Client: The target is an EpsI family protein from a Gemmatimonadota bacterium.

Target sequence: MREWHRWLPGGLLAAGCLLNATLLARRATSTPLIAPIASVAVTSLGVPGTDIAISPEEQRVAGMTAFILRGYEPPGRPPYSIFVSYYDEQRQGKSIHSPKNCLPGAGWEPVDSKPVVLETTAGPVTVNRWRLVREGKTAIVYYWYQGRGRVEHDEFRVKFDLLRDAAIHGRTEEALVRIFVQIDGKDVDAADAVARDAALLLVADVNRILPPL

Starting minibinder: SRERIIRRLKQVQDIFQIIEEDFKNEFKYQEKFGSKEERRLVKKQYKNTIFFFSYIISSLSAIIRAAQ

Structure prediction before any mutation:
């Protein structure tokens, strides 16, 4: 095996990182929202939201810069919640974690997972869709990552985009957006419909408060 | 300044660490909830992926130490 070949990629990466760090040395590492997160989803599907508490300890452990968690009860449709968390900077110990890391720990068992395309006014975007079960309850969860000029669903592409933007722009801000619909039994189509309708409105509303690229 | 450059290098290193953690978490998730084919695919790729990110993280640590 050729020995030079094993260290050369590391050396080139190291030189690139040093040059990049020199060029970005004066830029701020955090990027604040351009409008309050509380202004997102004050209403959803024509109904006002009700704030749902997250304990101060959970907030500290998560390290979120800002968040909302609100419940909505549209007439004749399944109730749902919207969670938007924002990180003005990501680093070790302060980073967005996938719902895949926490919902199973709360007792939810994944049944199926596949992306869904939303036809927004700004064009199509793809988001994650999960179906979970817990003790006779079903949850439909839509979630995605949003920031720095994109909506992204792919867990690994999100992180490689993060690396690129940290390296090129010195920016790591991002939002995690989640819609959670819990139902009894088999009304999955109604849950999907309300989640899709809410998500379509939410993509633009979240984009409004995010700093532009 | 040297301090600002070191801060940026640490920022990039942190992103590589976040990515490495995400691969570890995906492996754990697929071990528990994945199909037989999904588990086989993740297991096949796991060692090389973790080695690659660990190598980059270690290389950046050496550069950061030298710059201090």
């Amino acid at each position: 095996m050729r020995e030079w070949h094993r260290w050369l990629p590391g050396g080139l990466l190291a030189a690139g990182c040093l040059l990049n760090a020199t060029l970005l040395a004066r830029r701020a590492t955090s990027t604040p929202l351009i409008a309050p997160i509380a202004s997102v989803a004050v209403t959803s599907l024509g109904v006002p939201g009700t704030d749902i508490a997250i304990s101060p300890e959970e907030q500290r452990v998560a390290g979120m810069t800002a968040f909302i968690l609100r419940g909505y009860e549209p007439p004749g449709r399944p109730p749902y919640s919207i969670f938007v968390s924002y990180y003005d900077e990501q680093r070790q110990g302060k980073s967005i974690h996938s719902p895949k890391n926490c919902l199973p720990g709360a007792g939810w068992e994944p049944v199926d997972s596949k992306p869904v395309v939303l036809e927004t006014t700004a064009g199509p975007v793809t988001v994650n869709r999960w179906r979970l079960v817990r003790e006779g309850k079903t949850a439909i969860v839509y979630y995605w990552y949003q920031g720095r000029g994109r909506v992204e669903h792919d867990e690994f592409r999100v992180k490689f985009d993060l690396l690129r933007d940290a390296a090129i722009h010195g920016r790591t801000e991002e939002a995690l957006v989640r819609i959670f619909v819990q139902i009894d039994g088999k009304d999955v189509d109604a849950a999907d419909a309300v989640a899709r309708d809410a998500a379509l409105l939410l993509v633009a509303d979240v984009n409004r408060i995010l700093p532009p690229l | 300044s040297r301090e600002r450059i070191i801060r940026r290098l640490k920022q990039v290193q942190d992103i590589f660490q976040i990515i490495e953690e995400d691969f570890k978490n995906e492996f754990k998730y697929q071990e528990k909830f994945g199909s037989k084919e999904e588990r086989r695919l993740v297991k096949k790729q796991y060692k090389n992926t973790i080695f690659f990110f660990s190598y980059i993280i270690s290389s950046l640590s050496a550069i950061i130490r030298a710059a201090q």

Consultant: Every structure and outcome here reflects a computed view of the interface, not a laboratory measurement.

Client: Is the Phe33Met/Phe53Trp mutant a better binder than the starting design?

Consultant: No, it is predicted to be poorer. Binder Phe33 rests against target Pro104 and Pro110, whereas methionine keeps only Pro110. Binder position 53 trades target Phe160 for Leu163. Either substitution could be responsible.

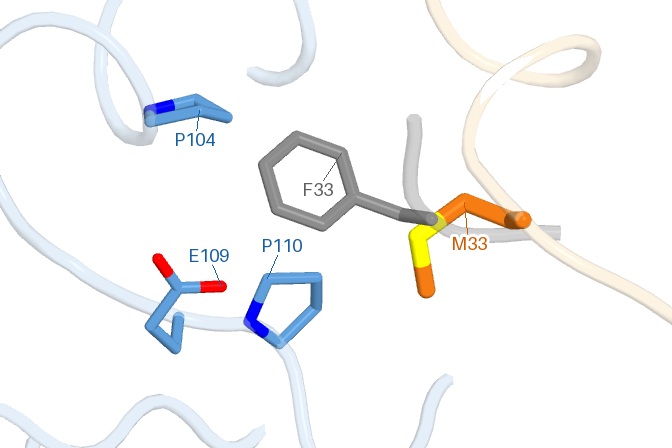
Phe33Met near target Pro104 and Pro110, with the old side chain gray, the new one orange and target residues blue. Only one of the repeated predictions is pictured each time, with dashes for its possible hydrogen bonds; the text follows the consensus of the predictions, so the two can differ.

Client: Would Glu26Lys/Phe33Arg disrupt binding?

Consultant: Yes, severely, in the prediction, which cannot place the mutant reliably. Binder Glu26 forms a salt bridge with target Lys100, so lysine probably turns attraction into repulsion. Arginine also removes the ring facing the target's prolines.

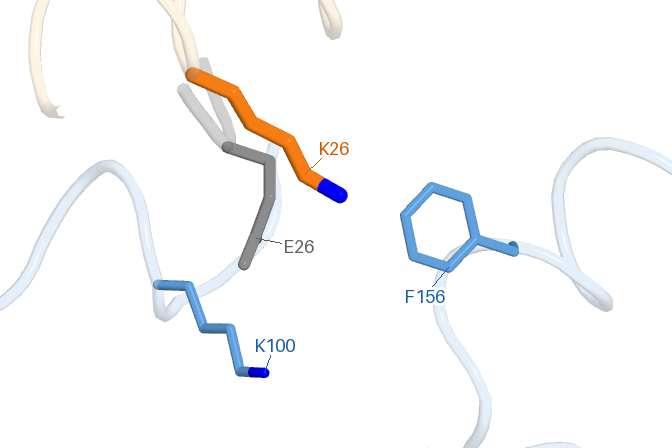
Glu26Lys beside target Lys100 and Phe156.

Client: Does Ile18Val/Tyr29Leu strengthen the binder's hold?

Consultant: No, modelled binding gets far weaker, with no dependable pose. Binder Ile18 nestles among target Gln90, Arg91, Ser95 and Lys159, while Tyr29 meets target Lys100, Pro110 and Trp130. Smaller replacements may underfill these sites.

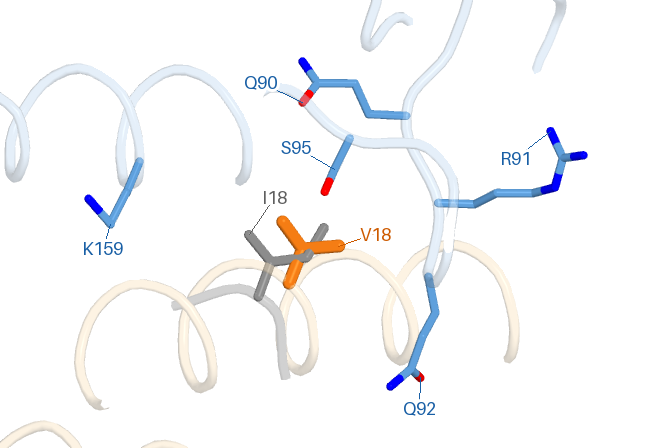
Ile18Val among target Gln90, Arg91, Ser95 and Lys159.

Client: Does Phe33Asn improve binding?

Consultant: No, predicted binding is much worse. This substitution alone leaves the binder's placement uncertain, suggesting that a small polar amide cannot replace an aromatic face against target Pro104 and Pro110.

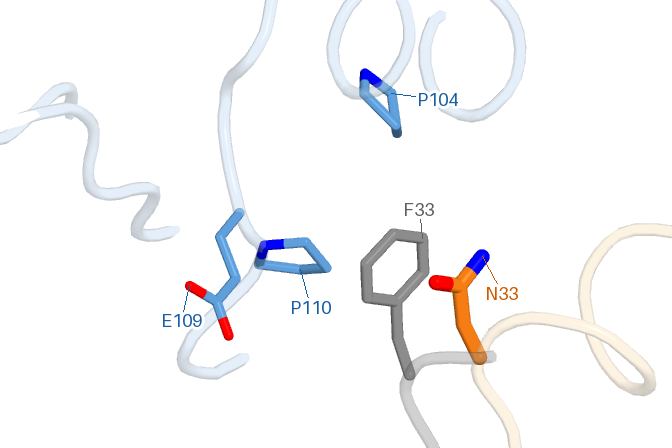
Phe33Asn near target Pro104 and Pro110.

Client: Is Ile18Thr a better binder?

Consultant: No, it is expected to be far poorer, and no convincing complex emerges. Threonine is branched like isoleucine but shorter and polar, so it probably sacrifices packing around target Arg91 and Ser95.

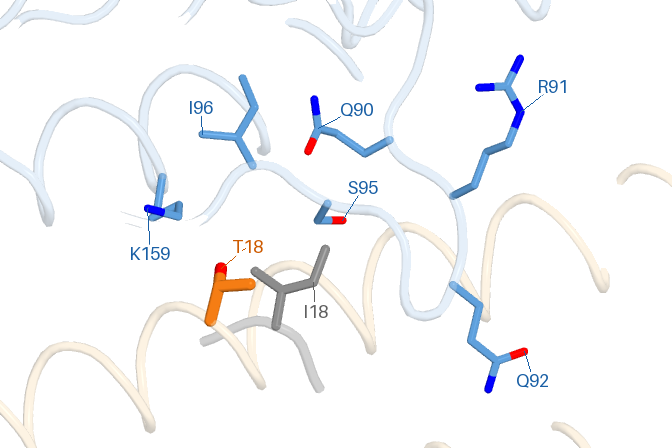
Ile18Thr among target Gln90, Arg91, Ser95 and Lys159.

Client: Would Ile19Val/Phe23Ile/Phe33Tyr disrupt binding?

Consultant: No, it enhances predicted binding and becomes the baseline. Binder Val19 keeps target Lys159 but loses Leu163, Ile23 still meets target Phe156, and Tyr33 preserves the proline contacts. Binder Ile15 also gains target Gln90, Ala166 and Thr172. The helix may sit more snugly, though no single substitution can take the credit.

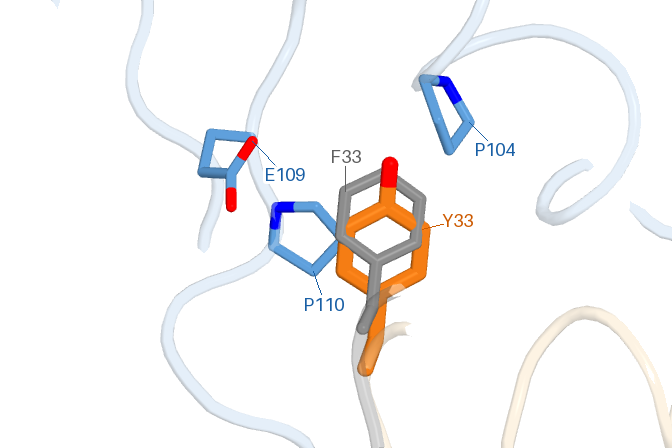
Phe33Tyr near target Pro104 and Pro110.

Client: Does Ile5Val/Ile15Phe strengthen the hold?

Consultant: No, computed binding weakens greatly. Binder Val5 keeps target Thr22 but loses Ala21. Phe15 retains target Ala166 and Thr172 while giving up Gln90, Leu162 and Leu163, perhaps because a rigid ring fits that patch poorly.

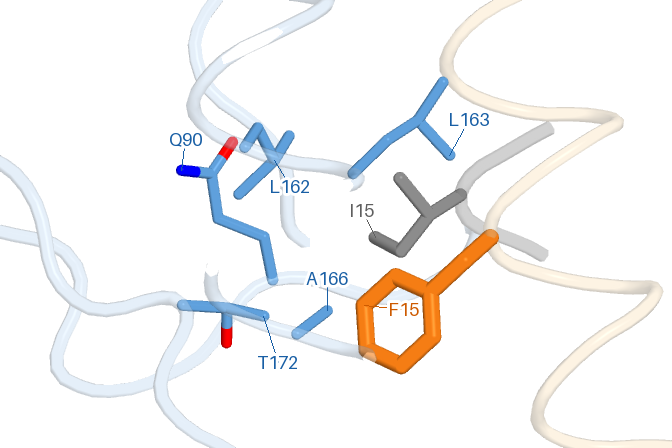
Ile15Phe among target Leu162, Leu163, Ala166 and Thr172.

Client: Does Tyr29Gln improve binding?

Consultant: No, the prediction is far worse, without a trustworthy pose. Besides its packing, binder Tyr29 hydrogen-bonds to target Trp130 in this baseline. Glutamine can form hydrogen bonds too, but presumably lacks the necessary reach and flat surface.

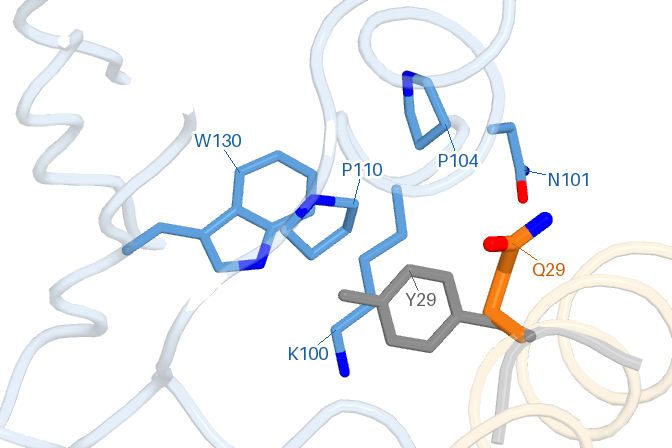
Tyr29Gln, overlaid on the baseline pose, near target Lys100, Pro110 and Trp130.

Client: Is Asp14Glu a better binder than the baseline?

Consultant: Yes, it is predicted to be better, and it carries forward. Binder Glu14 still lies against target Arg91 and Gln92, and adds a salt bridge to Arg91, plausibly through its longer reach. Binder Phe27 and Gln30 also gain target Phe156, although some contacts elsewhere disappear.

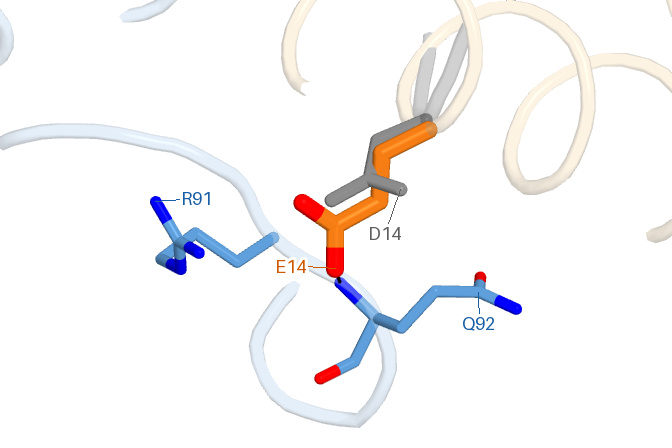
Asp14Glu beside target Arg91 and Gln92.

Client: Would Ile15Asn/Asp22Phe/Tyr29Ile disrupt binding?

Consultant: Yes, modelled binding suffers badly, and the pose is unresolved. The binder gives up hydrophobic Ile15, the Tyr29 ring, and Asp22, which pairs with target Lys159 and hydrogen-bonds to target His97. Their separate costs are unknown.

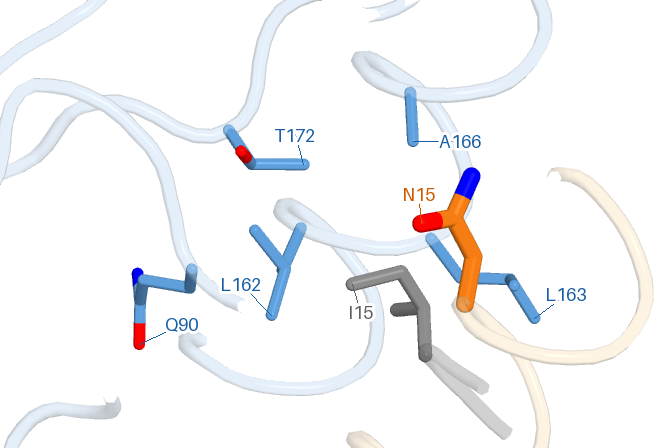
Ile15Asn among target Leu162, Leu163 and Thr172.

Client: Does Phe27Leu strengthen the hold?

Consultant: No, expected binding is much weaker. Binder Phe27 touches target Phe156, while leucine finds no lasting contact, and neighbouring binder Glu26 stops packing against target Lys100 and Phe156. The aromatic pairing may steady this stretch of helix.

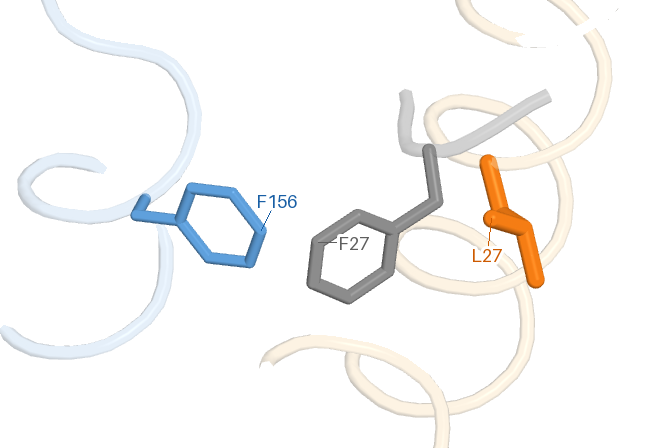
Phe27Leu beside target Phe156.

Client: Does Tyr33Met/Tyr55Phe improve binding?

Consultant: No, it worsens predicted binding. Binder Met33 leaves the target's prolines. On the binder's second helix, Tyr55 lies against target Pro9 and Gly10 and hydrogen-bonds to the backbone of target Arg6 and Trp7. Phenylalanine, lacking the hydroxyl, keeps none of this.

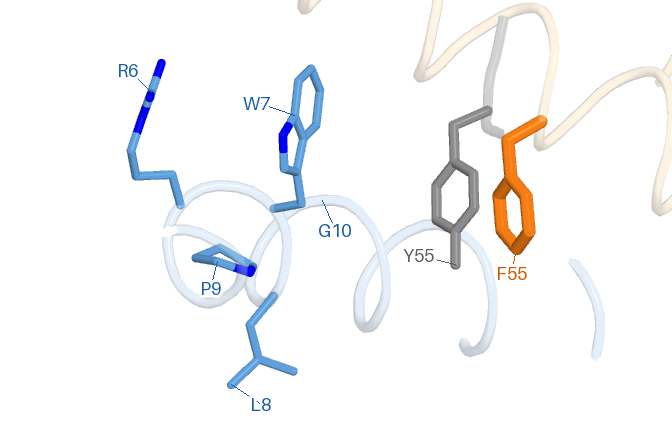
Tyr55Phe near target Arg6, Trp7, Pro9 and Gly10.

Client: Is Arg7Lys/Phe53Leu a better binder?

Consultant: No, it is computed to be poorer. Binder Arg7 only grazes target Ala25, and lysine makes no persistent contact. Leu53 merely brushes target Leu163, where phenylalanine packs. Binder Phe27 and Gln30 also lose target Phe156, which may contribute.

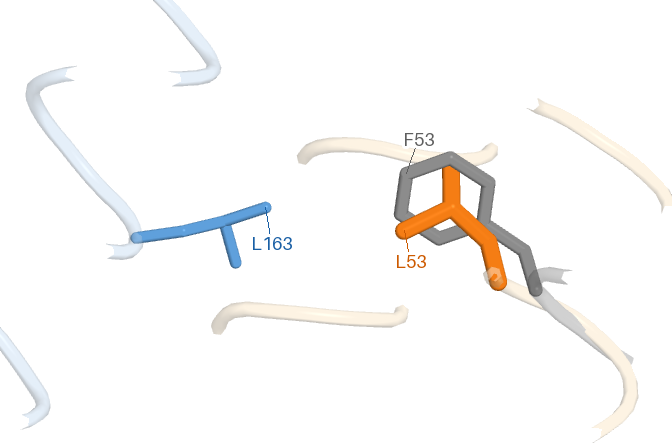
Phe53Leu beside target Leu163.

Client: Would Ile15Leu/Val19Ile/Tyr33Asn disrupt binding?

Consultant: Yes, predicted binding falls sharply, with no reliable placement. Binder positions 15 and 19, which face target Leu163 in the baseline, change conservatively. Asn33 is the likeliest cause, given its earlier effect alone.

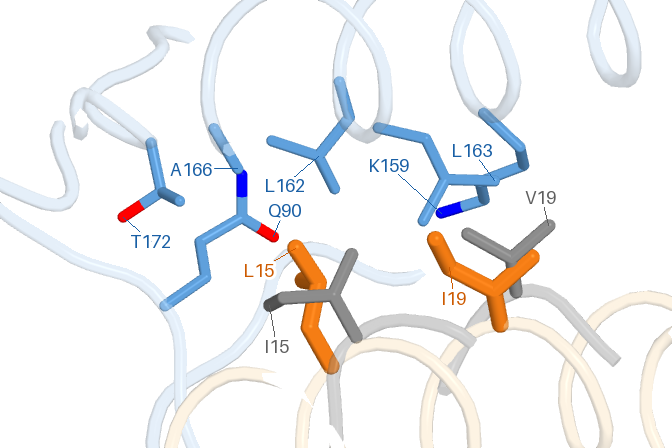
Ile15Leu/Val19Ile near target Lys159, Leu162 and Leu163.

Client: Does Val12Ser/Glu14Leu strengthen the hold?

Consultant: No, the modelled hold is far weaker. Binder Ser12 loses valine's light contact with target Cys17, Ala166 and Ala167. Leu14 keeps target Gln92 but loses Arg91, having no charge to sustain the salt bridge.

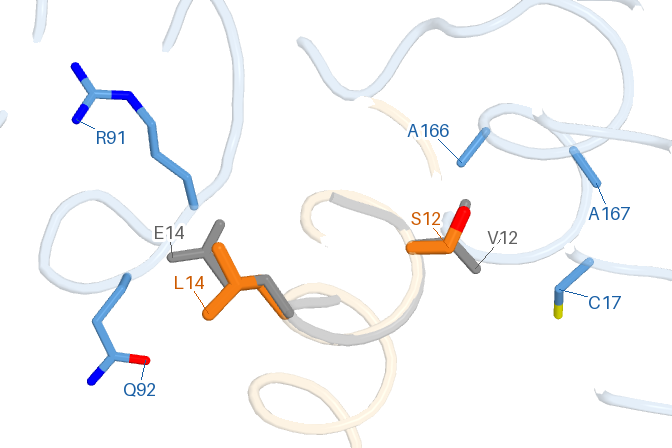
Val12Ser/Glu14Leu near target Cys17, Arg91 and Gln92.

Client: Does Arg8Lys/Ile15Gly/Phe53Leu improve binding?

Consultant: No, the prediction is much worse and the pose uncertain. Binder Arg8 hydrogen-bonds to the backbone of target Leu24 and Arg27, which lysine may not reproduce. Glycine removes the side chain at 15 and can destabilize a helix, while Leu53 comes from an earlier poorer mutant.

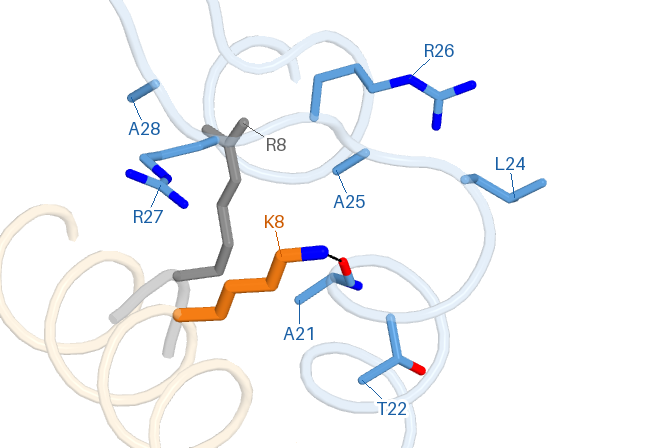
Arg8Lys near target Ala21, Leu24 and Arg27.

Client: Is Val19Asp/Ser58Trp a better binder?

Consultant: No, it is expected to be far poorer. Binder Asp19 touches target Lys159 without forming a salt bridge, and loses Leu163. Neither residue at binder position 58 consistently meets the target, so a charge beside the hydrophobic patch seems the likelier problem.

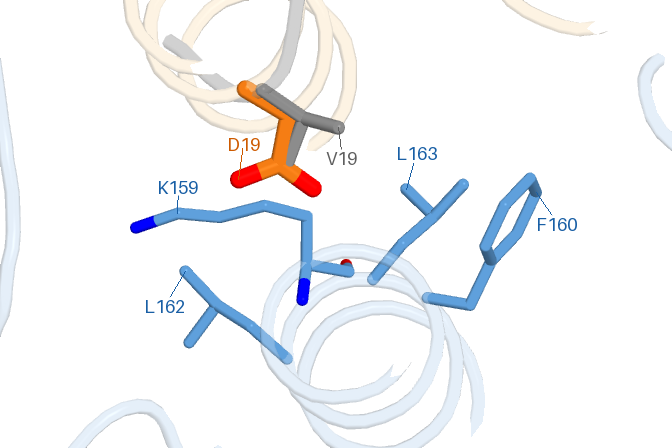
Val19Asp near target Lys159 and Leu163.

Client: Would Ile15Leu/Leu60Tyr disrupt binding?

Consultant: No, it enhances predicted binding, and both substitutions stay. Binder Leu15 retains target Leu162, Leu163 and Thr172 but drops Gln90 and Ala166. Tyr60 keeps target Cys17, and binder Ile63 gains target Cys17 and Leu18. These contacts do not clearly explain the improvement.

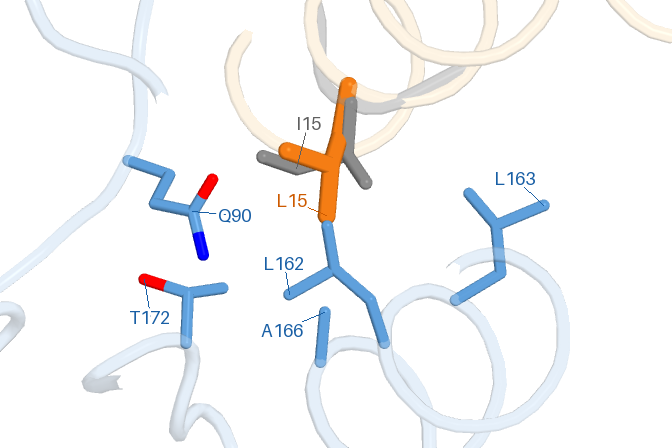
Ile15Leu among target Leu162, Leu163 and Thr172.

Client: Which design is best overall?

Consultant: That last mutant, carrying Asp14Glu/Ile15Leu/Ile19Val/Phe23Ile/Phe33Tyr/Leu60Tyr. It is predicted to bind far better than the start, with a confidently modelled interface.

Final sequence: SRERIIRRLKQVQELFQIVEEDIKNEFKYQEKYGSKEERRLVKKQYKNTIFFFSYIISSYSAIIRAAQ

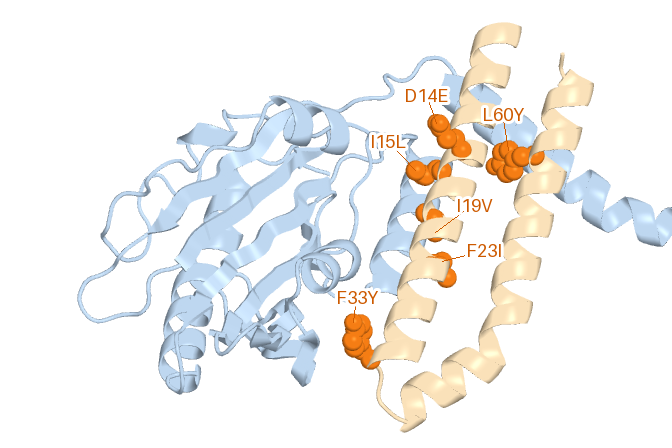
The final complex, with the target pale blue, the binder pale orange and side chains differing from the start as orange spheres.

Client: What does this target want from a binder?

Consultant: The predictions favor an interface carried mainly by the binder's first helix. They prefer aliphatic side chains at 15 and 19 against target Leu163, and isoleucine at 18 beside target Arg91 and Ser95. They favor aromatic rings at 27 for target Phe156, at 29 for target Trp130, and at 33 for target Pro104 and Pro110.

Glutamate is preferred to aspartate at binder position 14, although its salt bridge is absent from the final model. Arg8, Asp22, Glu26 and the second helix's aromatics look worth keeping, but that evidence comes only from combined substitutions.

The predictions argue most directly against threonine at 18 and removing the rings at 27, 29 or 33. More tentatively, they disfavor phenylalanine, asparagine or glycine at 15, an acid at 19, and a positive charge facing target Lys100.